Biochemist: The target is an ArsC/Spx/MgsR family protein from Saccharicrinis aurantiacus.

Target sequence: MKVIFFEKPGCINNTKQKALLAEHNVEVEAKSLLTEQWTKESLRPFFGNLPINKWFNSTAPSIKNGNIKPSDFDEESAIEVMLKEPLLIRRPLMIIDGHRVCGFDHPKVQKLINNIDTSELLVCPQQNNKCD

Starting minibinder: NHLSPSSRRRRRMRNMMIEELEDEIDEIYLMLRALGPGGDPEMKAMLNRRLAMLMAMMRRLAQ

This is the structural model for those sequences.
């Protein structure tokens, strides 16, 4: 299974996350979130129905120094400021089976590392429950 | 918290050092972005060398 993973190069958490995905047989195509040529159209779908404050990277310099407060933004202005300063974007952004998601805690991401109960569908009716 | 007091102290020290390095890395990313595609190549090279050094320090701390 292959996913696209938008990272901050050198981020320890993103490095650990990619390693965990690889450990579960997920092929990761990593891209730099910082150099991706984002547009309003390409970025917005990653956030889905998340509240706007959950779109932001709380450790970004502009947030830590108080220059930017996520609560001051609406949907359009949040995207515009993120296009100008991609460090503001909450990481990772991922594409999984064509679905754009934000955050490693997203259910589609957690399913890849078996943190979501997949037995709901009774995947293997045979005595051997190994469904590779 | 199931760690001993000395283990908790060592973990906090490492986390503080990691946070300081990540702040410096982010400042370099901001400087590189401000320079843009037409920015001074010598300044970019210096910033990228510093970035590589900081990333190497981060990898050592993550071990």
């Amino acid at each position: 299974m292959k996913v696209i993973f938008f990272e901050k190069p050198g981020c320890i958490n993103n490095t650990k996350q990619k390693a965990l995905l690889a450990e579960h047989n997920v092929e990761v195509e990593a891209k730099s979130l910082l150099t991706e040529q984002w547009t309003k159209e390409s970025l917005r779908p990653f956030f889905g129905n998340l509240p706007i404050n959950k779109w932001f990277n709380s450790t970004a310099p502009s947030i830590k120094n108080g220059n930017i407060k996520p609560s001051d933004f609406d949907e359009e202005s949040a995207i515009e400021v993120m296009l100008k300063e991609p460090l503001l974007i909450r990481r990772p952004l991922m594409i999984i089976d064509g679905h754009r998601v934000c955050g490693f805690d997203h259910p589609k991401v957690q399913k890849l590392i078996n943190n979501i109960d997949t037995s709901e569908l009774l995947v293997c009716p045979q005595q051997n429950n190994k469904c590779d | 918290n199931h760690l001993s007091p000395s283990s908790r102290r060592r973990r906090r020290m490492r986390n503080m050092m990691i946070e300081e390095l990540e702040d410096e890395i982010d400042e370099i990313y901001l400087m590189l972005r401000a320079l843009g595609p037409g920015g001074d190549p010598e300044m970019k090279a210096m910033l990228n060398r510093r970035l590589a050094m900081l990333m190497a320090m981060m990898r050592r701390l993550a071990q």

Nothing here is measured; the structures and the effects on binding are all computed predictions.

What does Y29H do to the binder?

Structural biologist: Tyr29, on binder helix 1, rests against target Lys8 and Leu34 and hydrogen-bonds to the Pro9 backbone. Histidine is expected to hurt badly. The variant has no reliable bound structure, perhaps because the smaller ring cannot span those contacts.

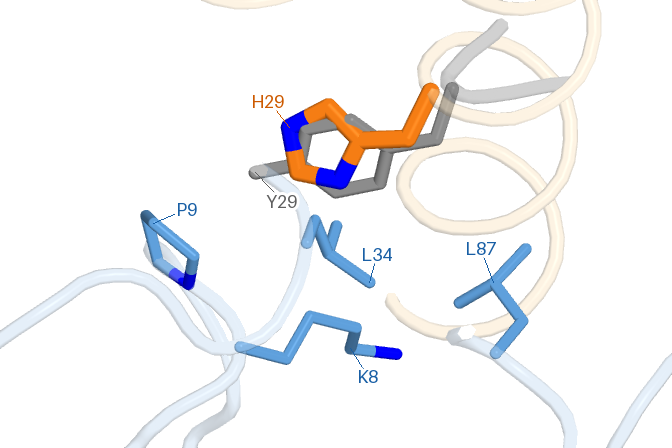
Y29H beside target Lys8, Pro9, Leu34 and Leu87, with the old side chain gray, the new one orange and target residues blue. Dashes in these pictures mark polar contacts in a single prediction; only those that persist from model to model count as bonds in the text.

Biochemist: What about its neighbor, with L30A?

Structural biologist: Binder Leu30 nestles against target Pro61, Glu85 and Leu87. This replacement is expected to hurt greatly. No dependable binding arrangement emerges, which suggests that a methyl group covers too little of that patch.

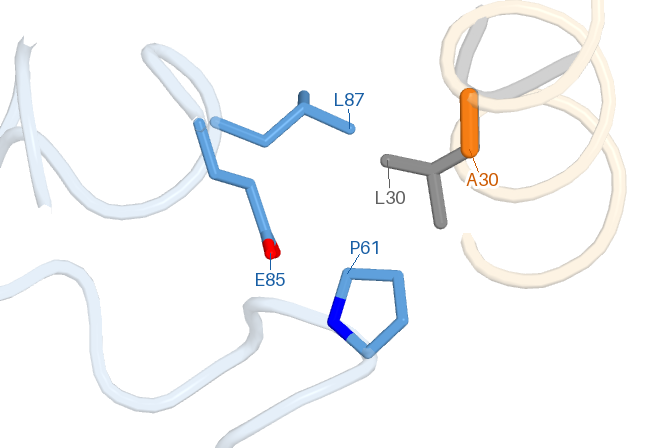
L30A with target Pro61, Glu85 and Leu87.

Biochemist: And M58K, on helix 2?

Structural biologist: Binder Met58 lies against target Ile12. Lysine is expected to hurt severely, so the starting design remains the incumbent, our best so far. The variant cannot be placed with confidence; a long, charged side chain probably suits that hydrophobic partner poorly.

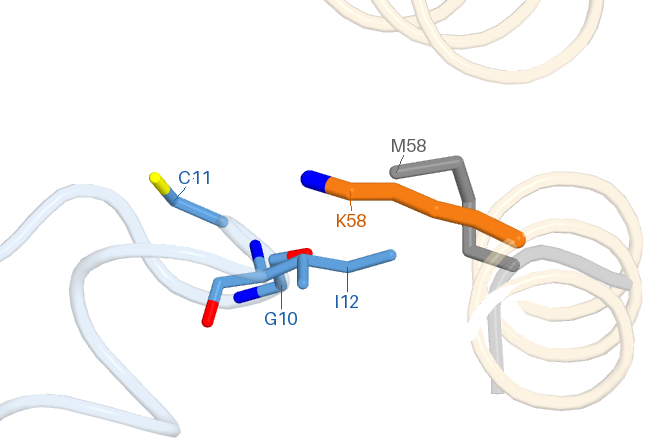
M58K near target Gly10, Cys11 and Ile12.

Biochemist: How does M58A compare?

Structural biologist: It replaces the same methionine next to target Ile12, and is expected to help greatly, making this variant the incumbent. Binder Ala58 still touches Ile12, while binder Tyr29, Leu61 and Ala62 gain contacts with target Pro9, Ile12 and Thr15, respectively. A small side chain may let the helices settle closer to the target.

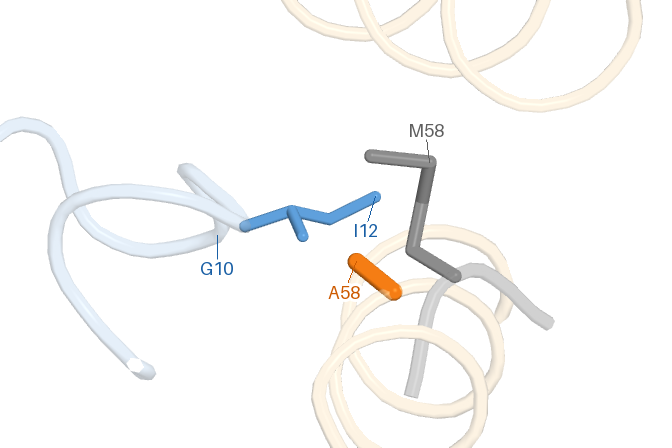
M58A with target Gly10 and Ile12.

Biochemist: With Ala58 carried forward, what does D23M do?

Structural biologist: Asp23, on binder helix 1, forms a salt bridge with target Lys64. The replacement is expected to hurt. Methionine only grazes Lys64, and binder Tyr29 loses its packing against target Pro9. Giving up the charge pair is the likely cost.

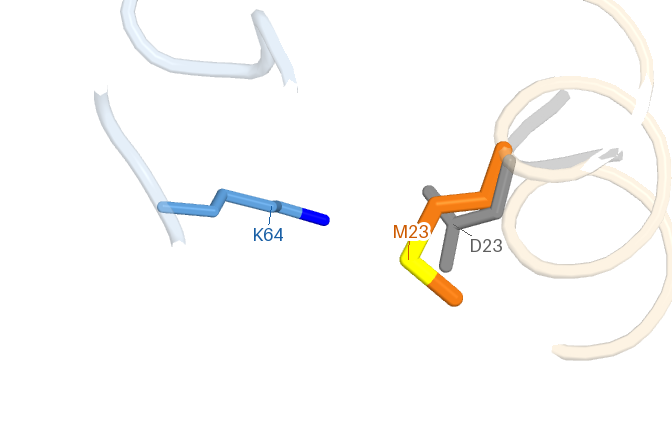
D23M beside target Lys64.

Biochemist: What happens with I25E?

Structural biologist: Ile25, also on binder helix 1, makes only glancing contact with target Pro9 and Gly10. Glutamate is expected to help, and joins Ala58 in the incumbent. It forms a salt bridge with target Lys8, although binder Tyr29 loses its hydrogen bond and packing with Pro9, and binder Met55 loosens from Gly10. A complementary charge seems more useful here than an underused hydrophobic group.

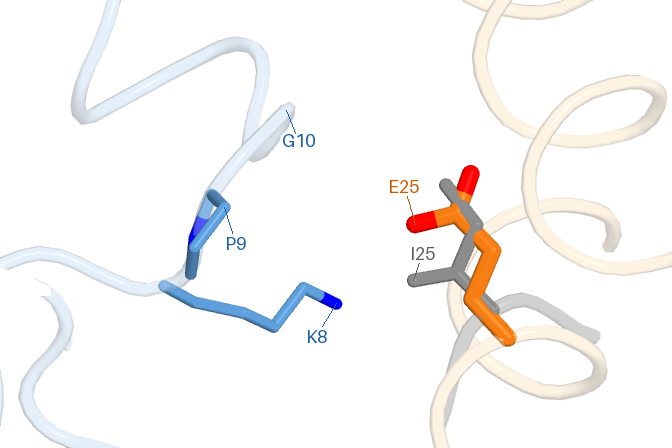
I25E with target Lys8, Pro9 and Gly10.

Biochemist: How does Y29N fare on that background?

Structural biologist: In the incumbent, Tyr29 leans on target Leu34 and Leu87. Asparagine is expected to hurt considerably. It keeps only the Leu34 contact, the binder shifts, and its Glu25 parts from target Lys8. Taken with histidine, this suggests that the site needs a large aromatic ring.

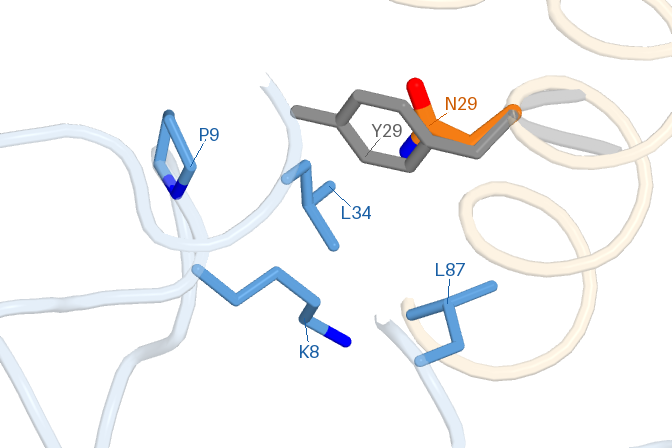
Y29N among target Lys8, Pro9, Leu34 and Leu87.

Biochemist: And E22R?

Structural biologist: Glu22, on binder helix 1, hydrogen-bonds to the backbone of target Ile12. Reversing its charge is expected to hurt badly, and no trustworthy complex results. A carboxylate can accept a hydrogen bond from a backbone amide, whereas arginine's side chain cannot, and it may also be repelled by target Lys8.

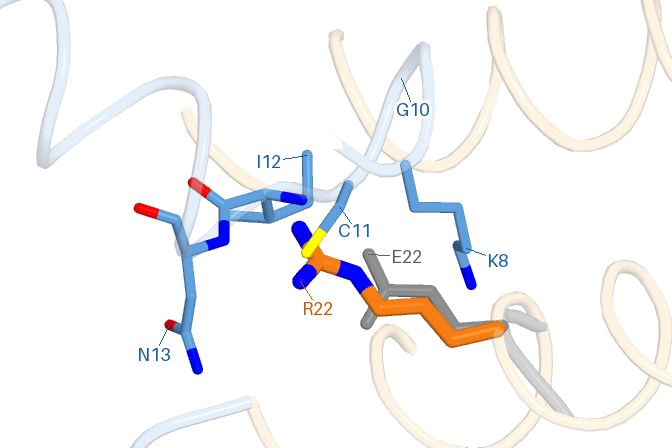
E22R with target Lys8, Gly10, Cys11, Ile12 and Asn13.

Biochemist: What about M55N?

Structural biologist: Met55, on binder helix 2, now just brushes target Pro9 and Gly10. This variant is expected to hurt binding. Asparagine scarcely reaches Gly10, and although binder Glu27 gains contact with target Pro61, the bridge from binder Glu25 to target Lys8 disappears. A polar amide may be a poor match for this part of the loop.

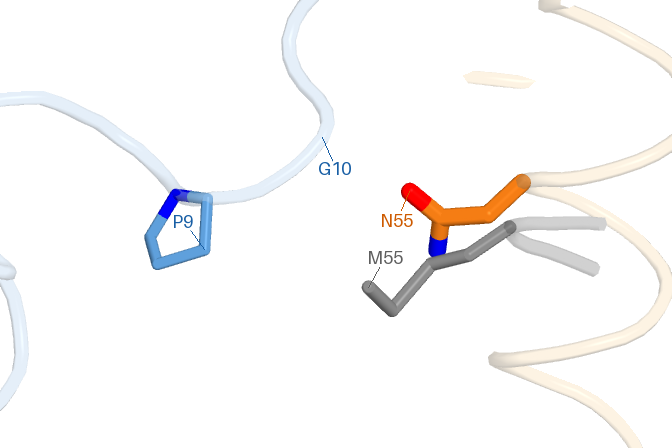
M55N near target Pro9 and Gly10.

Biochemist: What does A58L do?

Structural biologist: Binder Ala58 sits against target Ile12, and leucine there is expected to hurt greatly. It still touches Ile12, while binder Tyr29 regains its hydrogen bond to target Pro9 and binder Met55 its packing with target Gly10. Those contacts don't explain the loss, though extra bulk may be awkward here, as with methionine and lysine.

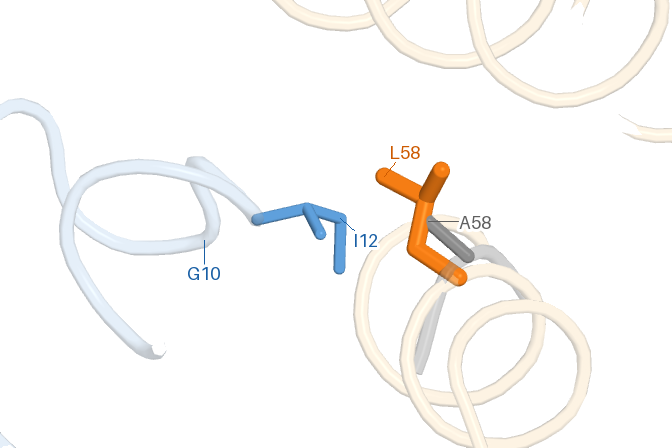
A58L beside target Gly10 and Ile12.

Biochemist: And A58D?

Structural biologist: Swapping that same alanine, next to target Ile12, for aspartate is also expected to hurt severely. The Ile12 contact persists, but binder Glu25 loses its bridge to target Lys8. Pressing a charge against a hydrophobic side chain is probably costly, and even aspartate is bigger than alanine.

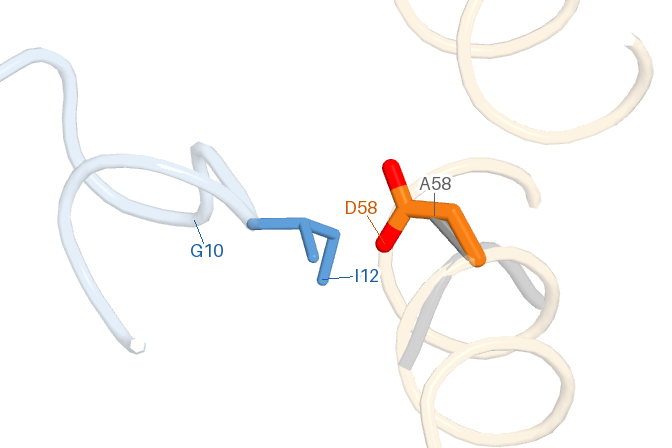
A58D with target Gly10 and Ile12.

Biochemist: How does E25D turn out?

Structural biologist: The incumbent's Glu25 pairs with target Lys8. Shortening it is expected to hurt badly, leaving the binder's placement uncertain. Charge alone appears insufficient: aspartate has less reach and is less favorable in a helix, and either could matter.

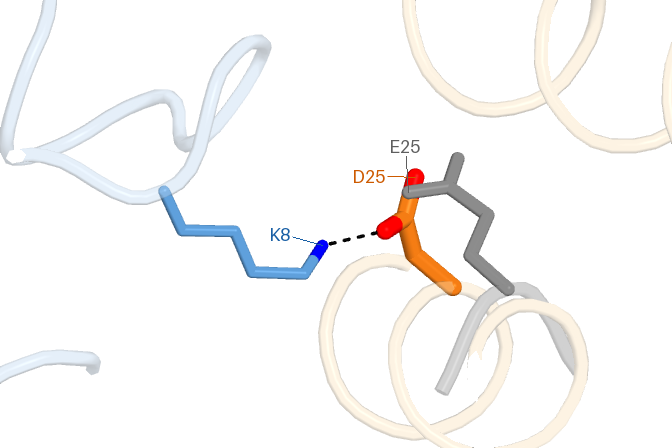
E25D beside target Lys8.

Biochemist: What about I18M?

Structural biologist: Ile18, on binder helix 1, contacts target Ile12. Methionine is expected to hurt a great deal. It keeps that contact, while the bridge between binder Glu25 and target Lys8 is lost. The contacts hardly account for so large an effect, but the stiffer, branched isoleucine may fit better.

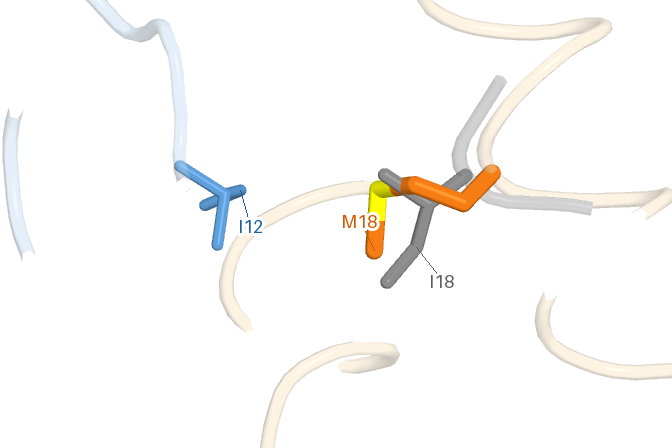
I18M next to target Ile12.

Biochemist: And M55I?

Structural biologist: Binder Met55 still only skims target Pro9 and Gly10. Isoleucine is expected to help, and this variant becomes the incumbent. Ile55 settles against Gly10, and binder Tyr29 recovers its hydrogen bond to the Pro9 backbone, although binder Glu25 no longer bridges to target Lys8. A compact hydrophobic group plausibly fits the surface that glycine leaves open.

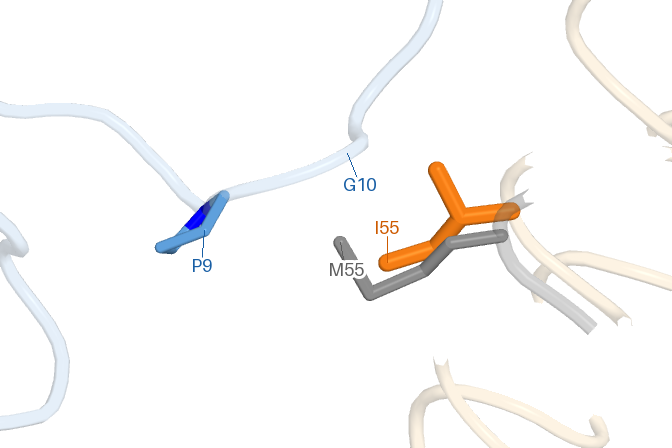
M55I with target Pro9 and Gly10.

Biochemist: What does L3M do?

Structural biologist: Leu3 lies in a binder loop and has no lasting contact with the target. The replacement is expected to make little difference, so the incumbent keeps leucine. Methionine finds no consistent partner either, presumably because the position is away from the interface.

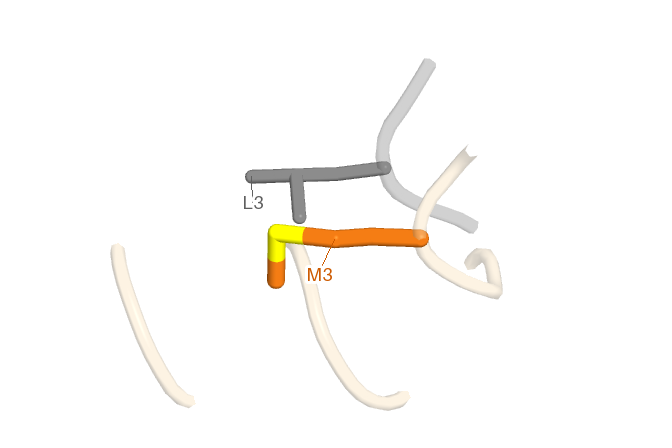
L3M, with no target residue near enough to be drawn.

Biochemist: How about I55V?

Structural biologist: Binder Ile55 rests on target Gly10. Trimming it to valine is expected to hurt, so isoleucine stays. Valine hardly reaches Gly10, and the lost packing apparently outweighs the return of the bridge between binder Glu25 and target Lys8.

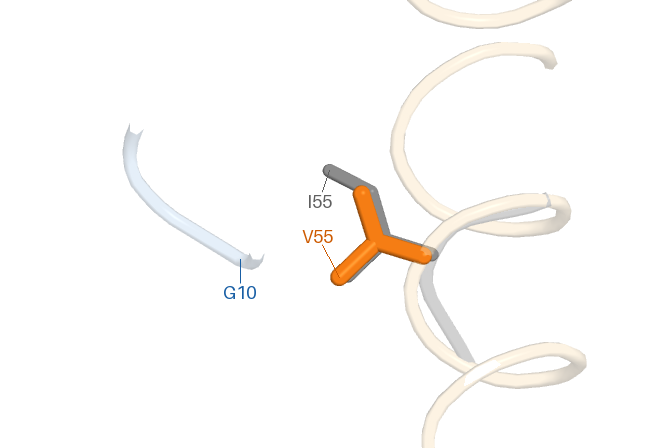
I55V beside target Gly10.

Biochemist: Which design comes out best overall?

Structural biologist: The one carrying I25E+M55I+A58 in place of methionine, that is, I25E+M55I+M58A. Together these replacements are expected to help greatly relative to the start, and the interface is predicted with confidence.

Final sequence: NHLSPSSRRRRRMRNMMIEELEDEEDEIYLMLRALGPGGDPEMKAMLNRRLAMLIAMARRLAQ

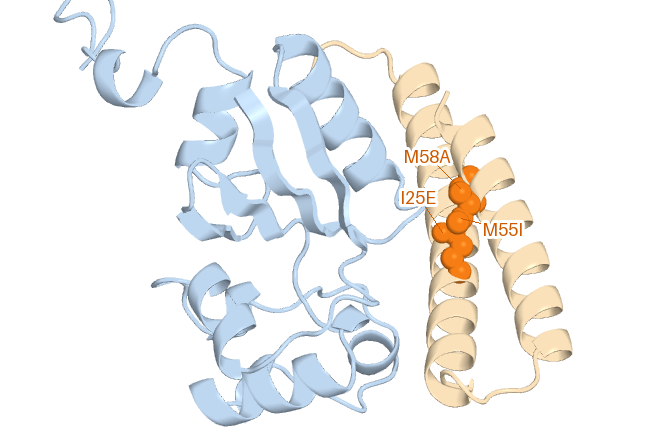
The whole final complex, with the target pale blue, the binder pale orange and the side chains that differ from the start as orange spheres.

Biochemist: So what does this target want from a binder?

Structural biologist: On helix 1, the predictions favor large side chains at binder positions 29 and 30: tyrosine against target Lys8, Pro9 and Leu34, and leucine against target Pro61, Glu85 and Leu87. They also favor acidic residues nearby, with binder Glu22 bonding to the backbone of target Ile12 and binder Asp23 pairing with target Lys64. Glutamate is preferred at binder position 25 and isoleucine at 18, though neither is among the main contacts of the final complex, so their roles are less certain.

Binder Asp26 pairs with target Lys8, and binder Arg33 hydrogen-bonds to the backbones of target Leu34, Leu83 and Lys84, but no variant tests either position.

On helix 2, the predictions favor a close nonpolar fit: isoleucine at 55 against target Gly10, and alanine at 58, which shares target Ile12 with binder Ala62. In the binder, they argue against bulk or charge at 58, smaller side chains at 29 and 30, valine or asparagine at 55, aspartate at 25, and giving up the acids at 22 and 23.